Client: My target is an HTH cro/C1-type domain-containing protein from Oscillospiraceae: MKKEIRIPAYKRIWCKIRYYQQLNDITNETLAKYLNISVRTLSTYDKDAKNLTLGSIDGFLYNTGLSLEQLNTL

My starting antibody Fv, numbered sequentially along each chain, is: VH: QVQLQQSGAELMKPGASVKISCKATGYKITYGGMAWVKQRPGHGLEWIGEIYPFKGTTNYNEKFKGKATFTADTSSNTAYMQLSSLTSEDSAVYYCARQLTVTRGFLYWGQGTTLTVSS VL: DIQMTQTTSSLSASLGDRVTISCRASQDIGNYLNWYQQKPDGTVKLLIYYTNLLHSGVPSRFSGSGSGTDYSLTISNLEQEDIATYFCQQGGAYPLTFGGGTKLEIK

Co-folded model of the target and the binder:
């Protein structure tokens, strides 16, 4: 039987985004701005990040200067 | 550089109360949760609970309700845990730790505060 | 409460070895599993968060795996500085709970 990834990609990415935020002392207001979402949407994603868009992720990468590869190695 | 600096070791008598401090440098404690953890030899690590200083929200392990009380002073960037009605069972090393959002891991740990309760 | 079990309380290994430390949860914790290293002096550091995500500055010889109720920490190419006690901790449900620890010694 083939091994399958059990964790949705958007959940892994959201965990890494929150980890990066806390590691770098980024405020919720600034993080929301990077992602082009509201601060309330951060709390929604903490519960379930299924609606996290590639556009939001791109905004985060652009504003932090991270490449997608660097985010993935967090 | 983030550091969590805890207050020094305490020697207390049964029935007393003690307040352990945890001063954060390198980040603001209002940016997330602060957890408290108890470690006794042979008993491993026990999560006591957490405080979210921005709103003052607390969440206690039921085992420690009535024993532990969390407060925070955002102006001094310091979290506190008070332990009341001390007994020998409260003798332990106590840690504060910055809690990760979502995963609830403990990102940074204080150096620990040793509490000895003896008659 | 979710009980976290590390069945091996003490482990002895040689420098350069690959060791695996197991951690089992009493129910599914949804990969909310974190690993810590406690040095003999009491210093505690995060190693791995969310099952297999490596904390910044932790050497890549540390890795995590697992899902559901069964999780493990692997240390490859064991070094002298790895003498420590290793704890797992679940973040899936309150109260947050820890495994009993696995003390690693170099023989």
């Amino acid at each position: 039987m083939k091994k399958e990834i059990r964790i949705p990609a958007y959940k892994r990415i959201w965990c890494k985004i929150r980890y990066y935020q806390q590691l770098n002392d980024i405020t919720n207001e600034t993080l929301a701005k990077y992602l082009n979402i509201s601060v309330r949407t951060l709390s929604t994603y903490d519960k379930d990040a299924k609606n996290l868009t590639l556009g939001s992720i791109d905004g985060f990468l652009y504003n932090t200067g991270l490449s997608l590869e660097q985010l993935n190695t967090l | 550089q983030v550091q969590l600096q805890q207050s020094g070791a305490e020697l207390m008598k049964p029935g007393a109360s003690v307040k352990i401090s945890c001063k954060a440098t390198g980040y603001k404690i209002t940016y997330g949760g602060m957890a408290w953890v108890k470690q006794r030899p042979g008993h491993g690590l026990e999560w006591i609970g957490e405080i979210y200083p921005f709103k003052g929200t607390t969440n206690y392990n039921e085992k420690f309700k009535g024993k532990a009380t969390f407060t925070a002073d955002t102006s001094s960037n310091t979290a506190y845990m008070q332990l009341s009605s001390l007994t020998s069972e409260d003798s332990a090393v106590y840690y504060c730790a910055r809690q990760l959002t979502v995963t609830r891991g403990f990102l940074y740990w204080g150096q620990g505060t040793t509490l000895t309760v003896s008659s | 409460d979710i009980q976290m079990t590390q069945t091996t309380s003490s482990l002895s290994a040689s420098l350069g070895d690959r060791v695996t430390i197991s951690c089992r949860a009493s129910q599914d914790i949804g990969n909310y599993l974190n690993w810590y290293q406690q040095k003999p002096d009491g210093t505690v550091k995060l190693l791995i968060y969310y099952t297999n995500l490596l904390h910044s500055g932790v050497p890549s010889r540390f890795s995590g795996s697992g899902s559901g109720t069964d999780y493990s920490l692997t240390i490859s190419n064991l070094e002298q500085e790895d003498i420590a006690t290793y704890f797992c901790q679940q973040g899936g449900a309150y109260p947050l709970t820890f495994g009993g620890g696995t003390k690693l010694e170099i023989k």

How does it sit?

Consultant: The heavy-chain CDR-H3 loop lies against target Cys15, Arg18, Tyr19, Gln22 and Asp46, while CDR-H1 reaches target Asp25 and Thr27. The light chain covers target Ile7 and the helix from Lys11 to Tyr19. All structures and binding effects here are computed, not measured.

Client: Heavy-chain Y27K with light-chain Y50E: tighter, looser or the same?

Consultant: Tyr27 grazes target Asp25, while Tyr50 rests against target Ile7, Lys11, Arg12 and Cys15. The prediction is far looser, with no dependable pose. Losing the broad ring at 50 may outweigh any charge attraction, though either substitution could be responsible.

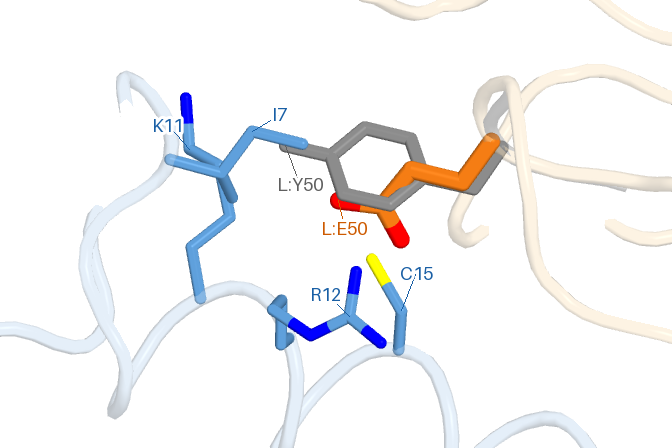
Light-chain Y50E overlaid on the earlier pose, with the old side chain gray, the new one orange, and target Ile7, Lys11, Arg12 and Cys15 blue. Dashes in these pictures mark polar contacts in a single prediction; the text follows the consensus of the predictions, so the two can differ.

Client: Does it attach better after heavy-chain T101G?

Consultant: Thr101 touches target Arg18, and its backbone hydrogen-bonds to target Gln22. No, predicted attachment is much poorer, and its placement becomes uncertain. Glycine probably sacrifices packing and loosens the loop.

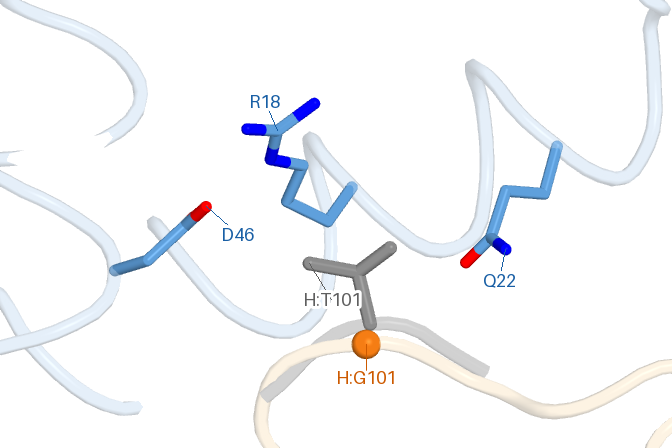
Heavy-chain T101G overlaid near target Arg18, Gln22 and Asp46.

Client: How does heavy-chain L100F with light-chain L53N fare?

Consultant: Leu100 nestles against target Tyr19 and Gln22, and Leu53 against target Lys16. The mutant is predicted to fare far worse, without a settled pose. A ring may crowd position 100, but the substitutions aren't separated.

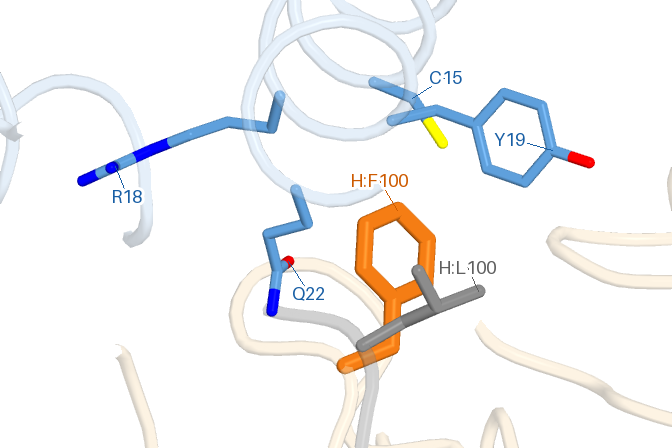
Heavy-chain L100F with target Cys15, Arg18, Tyr19 and Gln22.

Client: What is heavy-chain F54Y/L107F likely to do?

Consultant: Phe54 has no steady target contact, and Leu107 touches target Gln22. The pair is predicted to enhance binding and becomes the running best. Phe107 reaches target Leu23 as well as Gln22, while Tyr54 stays clear. Heavy-chain Arg98 gains a salt bridge to target Asp25 but stops packing against Gln22, and heavy-chain Tyr31 leaves target Thr27. Extra hydrophobic contact at 107 is a plausible, unisolated cause.

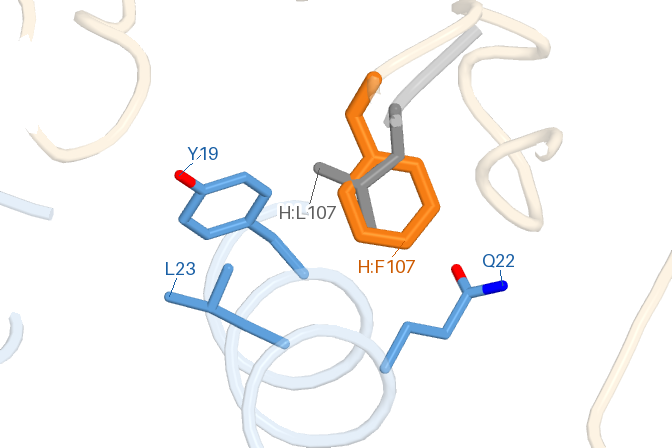
Heavy-chain L107F with target Tyr19, Gln22 and Leu23.

Client: What's your estimate for heavy-chain G26D/Y27F with light-chain D28F/N31S?

Consultant: Gly26 and Tyr27 skim target Asp25, Asp28 skims target Ile5, and Asn31 meets target Ile7. Binding weakens greatly, by this estimate, and no reliable arrangement emerges. Asp26 might repel target Asp25, among other possibilities.

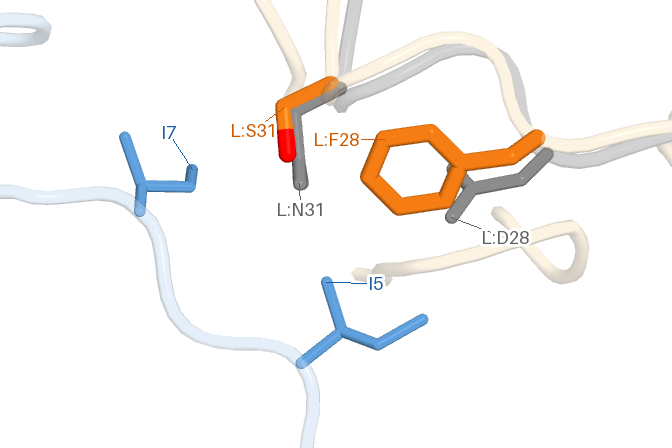
Light-chain D28F/N31S overlaid near target Ile5 and Ile7.

Client: How does binding shift with light-chain N52R/L53Y?

Consultant: Asn52 hydrogen-bonds to target Arg12, and Leu53 touches target Lys16. Predicted binding shifts sharply downward, leaving the pose unresolved. Arginine may be unwelcome beside these positive residues, or tyrosine too bulky.

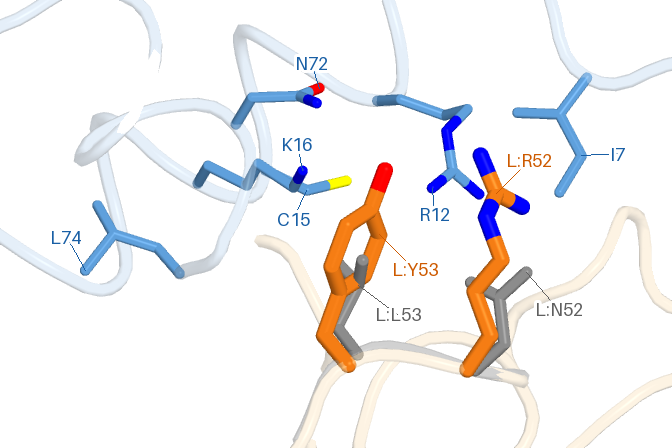
Light-chain N52R/L53Y overlaid near target Arg12, Cys15, Lys16 and Leu74.

Client: What's the verdict on heavy-chain L100K with light-chain D28S/Y49H/N52S?

Consultant: Leu100 and framework Tyr49 both lean on target Tyr19, Asp28 brushes target Ile5, and Asn52 bonds to target Arg12. The prediction is much looser, with no trustworthy placement. Disturbing the packing around Tyr19, particularly with a charge, could explain it.

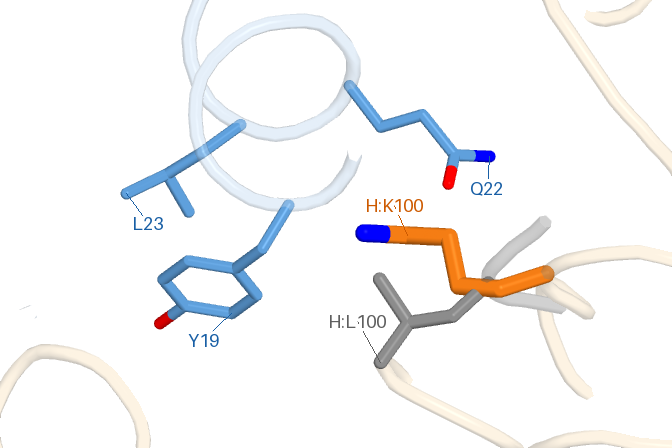
Heavy-chain L100K overlaid near target Tyr19, Gln22 and Leu23.

Client: Does heavy-chain G26A/T103R with light-chain Y32H/S56R attach better?

Consultant: Gly26 grazes target Asp25, and Thr103 touches target Cys15. Tyr32 contacts and hydrogen-bonds to target Lys11, while Ser56's backbone bonds to target Tyr19. No, modelled attachment is far poorer and the pose doubtful. Added arginines may suit this positive helix badly, though no single culprit is identifiable.

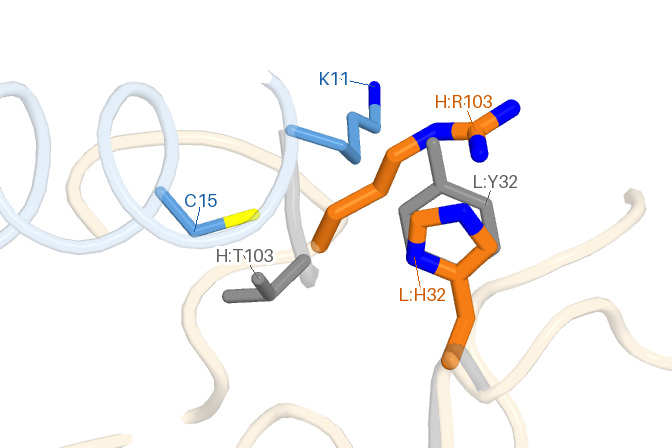
Heavy-chain T103R and light-chain Y32H overlaid near target Lys11 and Cys15.

Client: How does light-chain Y50L/H55Y compare with the running best?

Consultant: Tyr50 covers target Ile7, Lys11, Arg12 and Cys15, while His55 touches and hydrogen-bonds to target Tyr19. It is predicted to fare much worse, with no convincing fit. Leucine may cover too little, or the larger Tyr55 may spoil the bonding geometry.

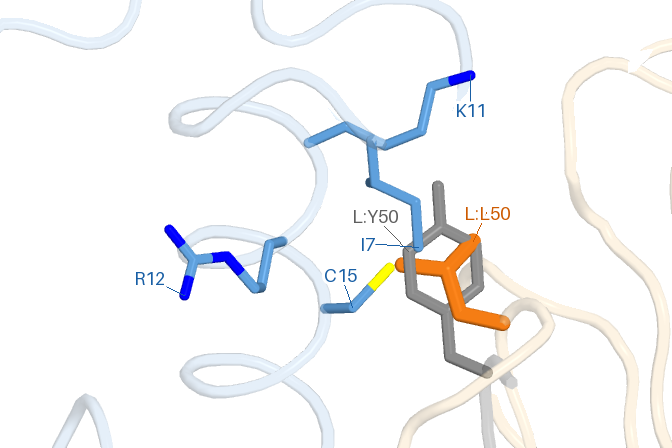
Light-chain Y50L with target Ile7, Lys11, Arg12 and Cys15.

Client: What is heavy-chain T101V likely to do?

Consultant: In the running best, Thr101 touches target Arg18 and hydrogen-bonds to target Gln22 through both backbone and side chain. Valine is predicted to enhance binding and is carried forward. It keeps the backbone bond and presses against both residues. Together with the glycine result, this suggests that a compact branched shape matters more than the hydroxyl.

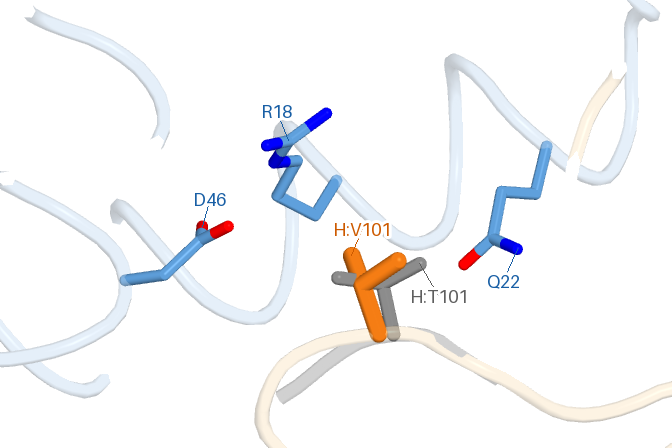
Heavy-chain T101V with target Arg18, Gln22 and Asp46.

Client: Does heavy-chain F107K strengthen, weaken or preserve binding?

Consultant: Phe107 lies against target Gln22 and Leu23. Lysine weakens binding greatly, by this estimate, and no firm pose remains. Since leucine and phenylalanine are both accommodated, this spot probably needs an uncharged, hydrophobic side chain.

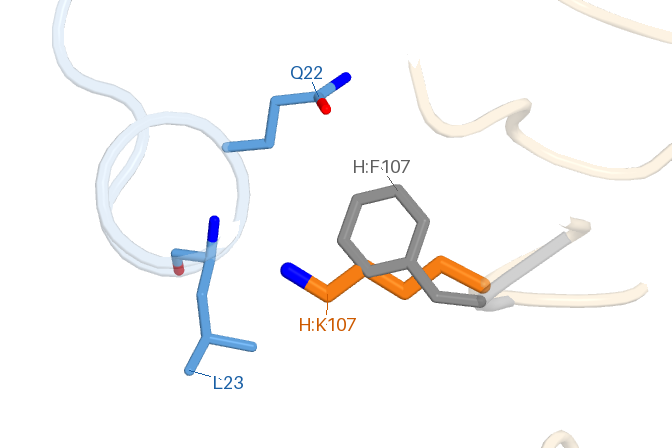
Heavy-chain F107K overlaid near target Gln22 and Leu23.

Client: Any shift with heavy-chain Y27Q/Y52Q?

Consultant: Tyr27 only brushes target Asp25, and Tyr52 makes no lasting contact. Predicted binding shifts upward, giving a new running best. Gln27 hydrogen-bonds to target Gln22's backbone and rests on Asp25, while Gln52 stays clear. Heavy-chain Lys28 gains a backbone bond to Asp25, although heavy-chain Tyr31 loses that residue and heavy-chain Arg98 loses its Gln22 bond and Asp25 salt bridge. The new amide may anchor CDR-H1, but Y52Q could contribute indirectly.

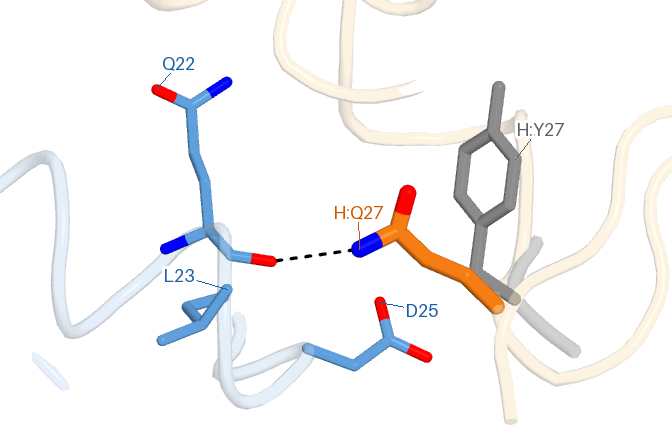
Heavy-chain Y27Q with target Gln22, Leu23 and Asp25.

Client: Light-chain L53G: tighter, looser or the same?

Consultant: Leu53 sits against target Lys16. The prediction is about the same, so leucine stays. Gly53 just grazes target Leu74. Light-chain Tyr49 gains packing and a hydrogen bond to Leu74's backbone, and heavy-chain Val102 reaches target Cys15, but light-chain Tyr50 loses target Ile7 and Lys11. These changes seem to cancel.

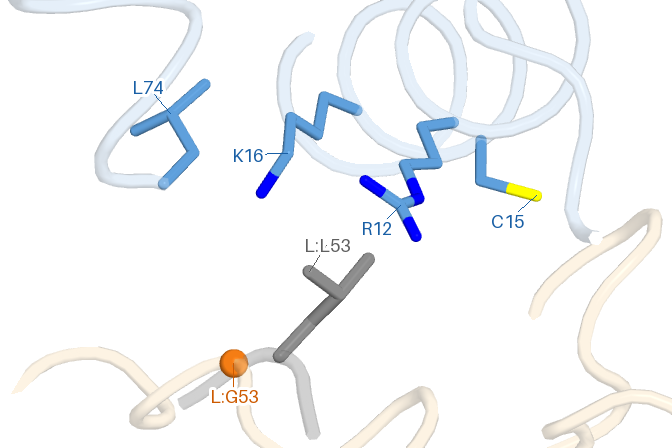
Light-chain L53G with target Arg12, Cys15, Lys16 and Leu74.

Client: Is attachment better after heavy-chain K28R/V101Y/V102Y with light-chain Y32D?

Consultant: Lys28's backbone bonds to target Asp25, Val101 meets target Arg18 and Gln22, Val102 touches target Asp46, and Tyr32 engages target Lys11. No, predicted attachment is far weaker, with no clear docking position. Tyrosines may overfill the CDR-H3 contact, and losing the ring at 32 could also hurt.

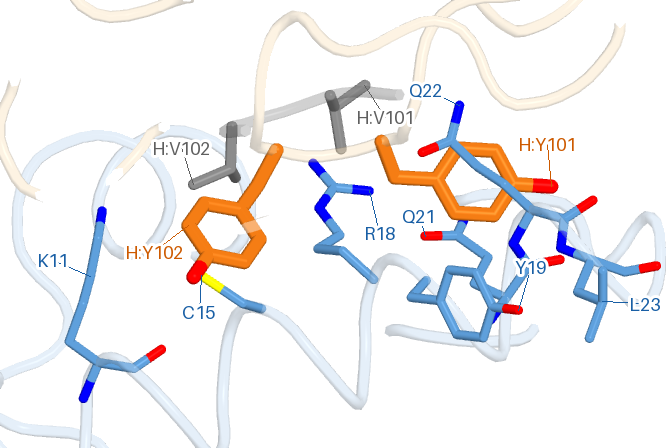
Heavy-chain V101Y/V102Y overlaid near target Cys15, Arg18, Tyr19 and Gln22.

Client: How does heavy-chain Y31S/G105A/Y108M with light-chain Y94K fare?

Consultant: Tyr31 now touches target Thr27, Tyr108 skims target Leu23, and Gly105 and Tyr94 have no steady contact. It is predicted to fare better and becomes the running best. Ser31 hydrogen-bonds to target Asp25, while the other new residues make no lasting contact. A small hydroxyl donor plausibly suits that carboxylate, though the gain belongs to the whole set.

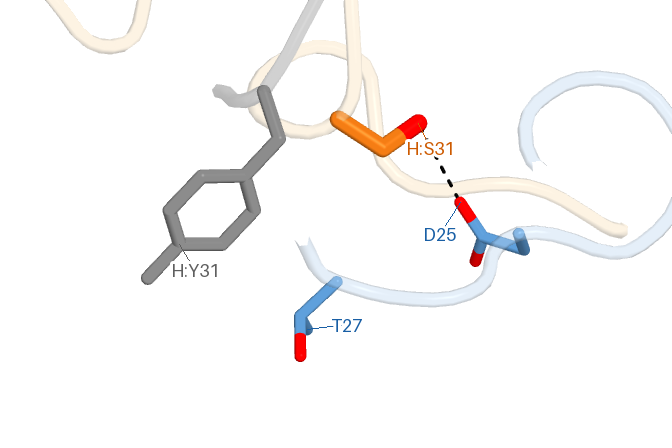
Heavy-chain Y31S with target Asp25 and Thr27.

Client: What is heavy-chain T30D likely to do?

Consultant: Thr30 has no steady target contact. The predicted effect is essentially nothing, so threonine stays. Aspartate also finds no partner, which probably explains it.

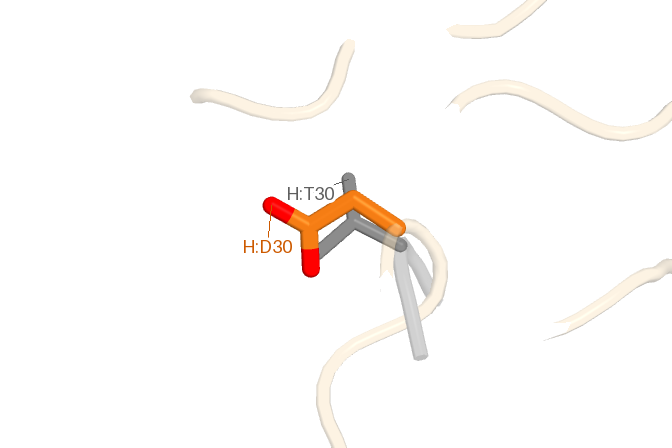
Heavy-chain T30D, with no target residue close enough to draw.

Client: Which design comes out best overall?

Consultant: The one carrying heavy-chain Y27Q/Y31S/Y52Q/F54Y/T101V/G105A/L107F/Y108M and light-chain Y94K. Its predicted binding is far better than the start's, with moderate confidence in the interface. Its sequence is: VH: QVQLQQSGAELMKPGASVKISCKATGQKITSGGMAWVKQRPGHGLEWIGEIQPYKGTTNYNEKFKGKATFTADTSSNTAYMQLSSLTSEDSAVYYCARQLVVTRAFFMWGQGTTLTVSS VL: DIQMTQTTSSLSASLGDRVTISCRASQDIGNYLNWYQQKPDGTVKLLIYYTNLLHSGVPSRFSGSGSGTDYSLTISNLEQEDIATYFCQQGGAKPLTFGGGTKLEIK

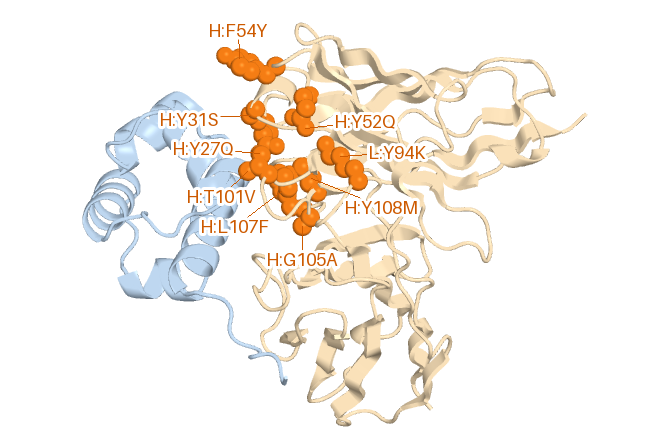
The final complex, with target pale blue, binder pale orange, and side chains differing from the start as orange spheres.

Client: So what does this target want?

Consultant: The predictions favor hydrophobic packing around target Arg18, Tyr19, Gln22 and Leu23, supplied by heavy-chain Leu100, a compact branched Val101 and a large Phe107, with backbone bonds to Gln22. Beside target Asp25, they favor neutral hydrogen-bonding residues, heavy-chain Gln27 and Ser31, though both arrive with other substitutions.

The favored light chain keeps aromatic Tyr32, Tyr49 and Tyr50 along target Lys11, Cys15 and Tyr19, with polar Asn52 bonding to Arg12 and His55 to Tyr19. Light-chain position 53 tolerates losing its side chain.

The clearest things to avoid are glycine at heavy-chain 101 and lysine at heavy-chain 107. On evidence from combined substitutions only, the predictions also disfavor bulkier residues at heavy-chain 100 to 103, added positive charge facing the helix, and replacing those light-chain tyrosines.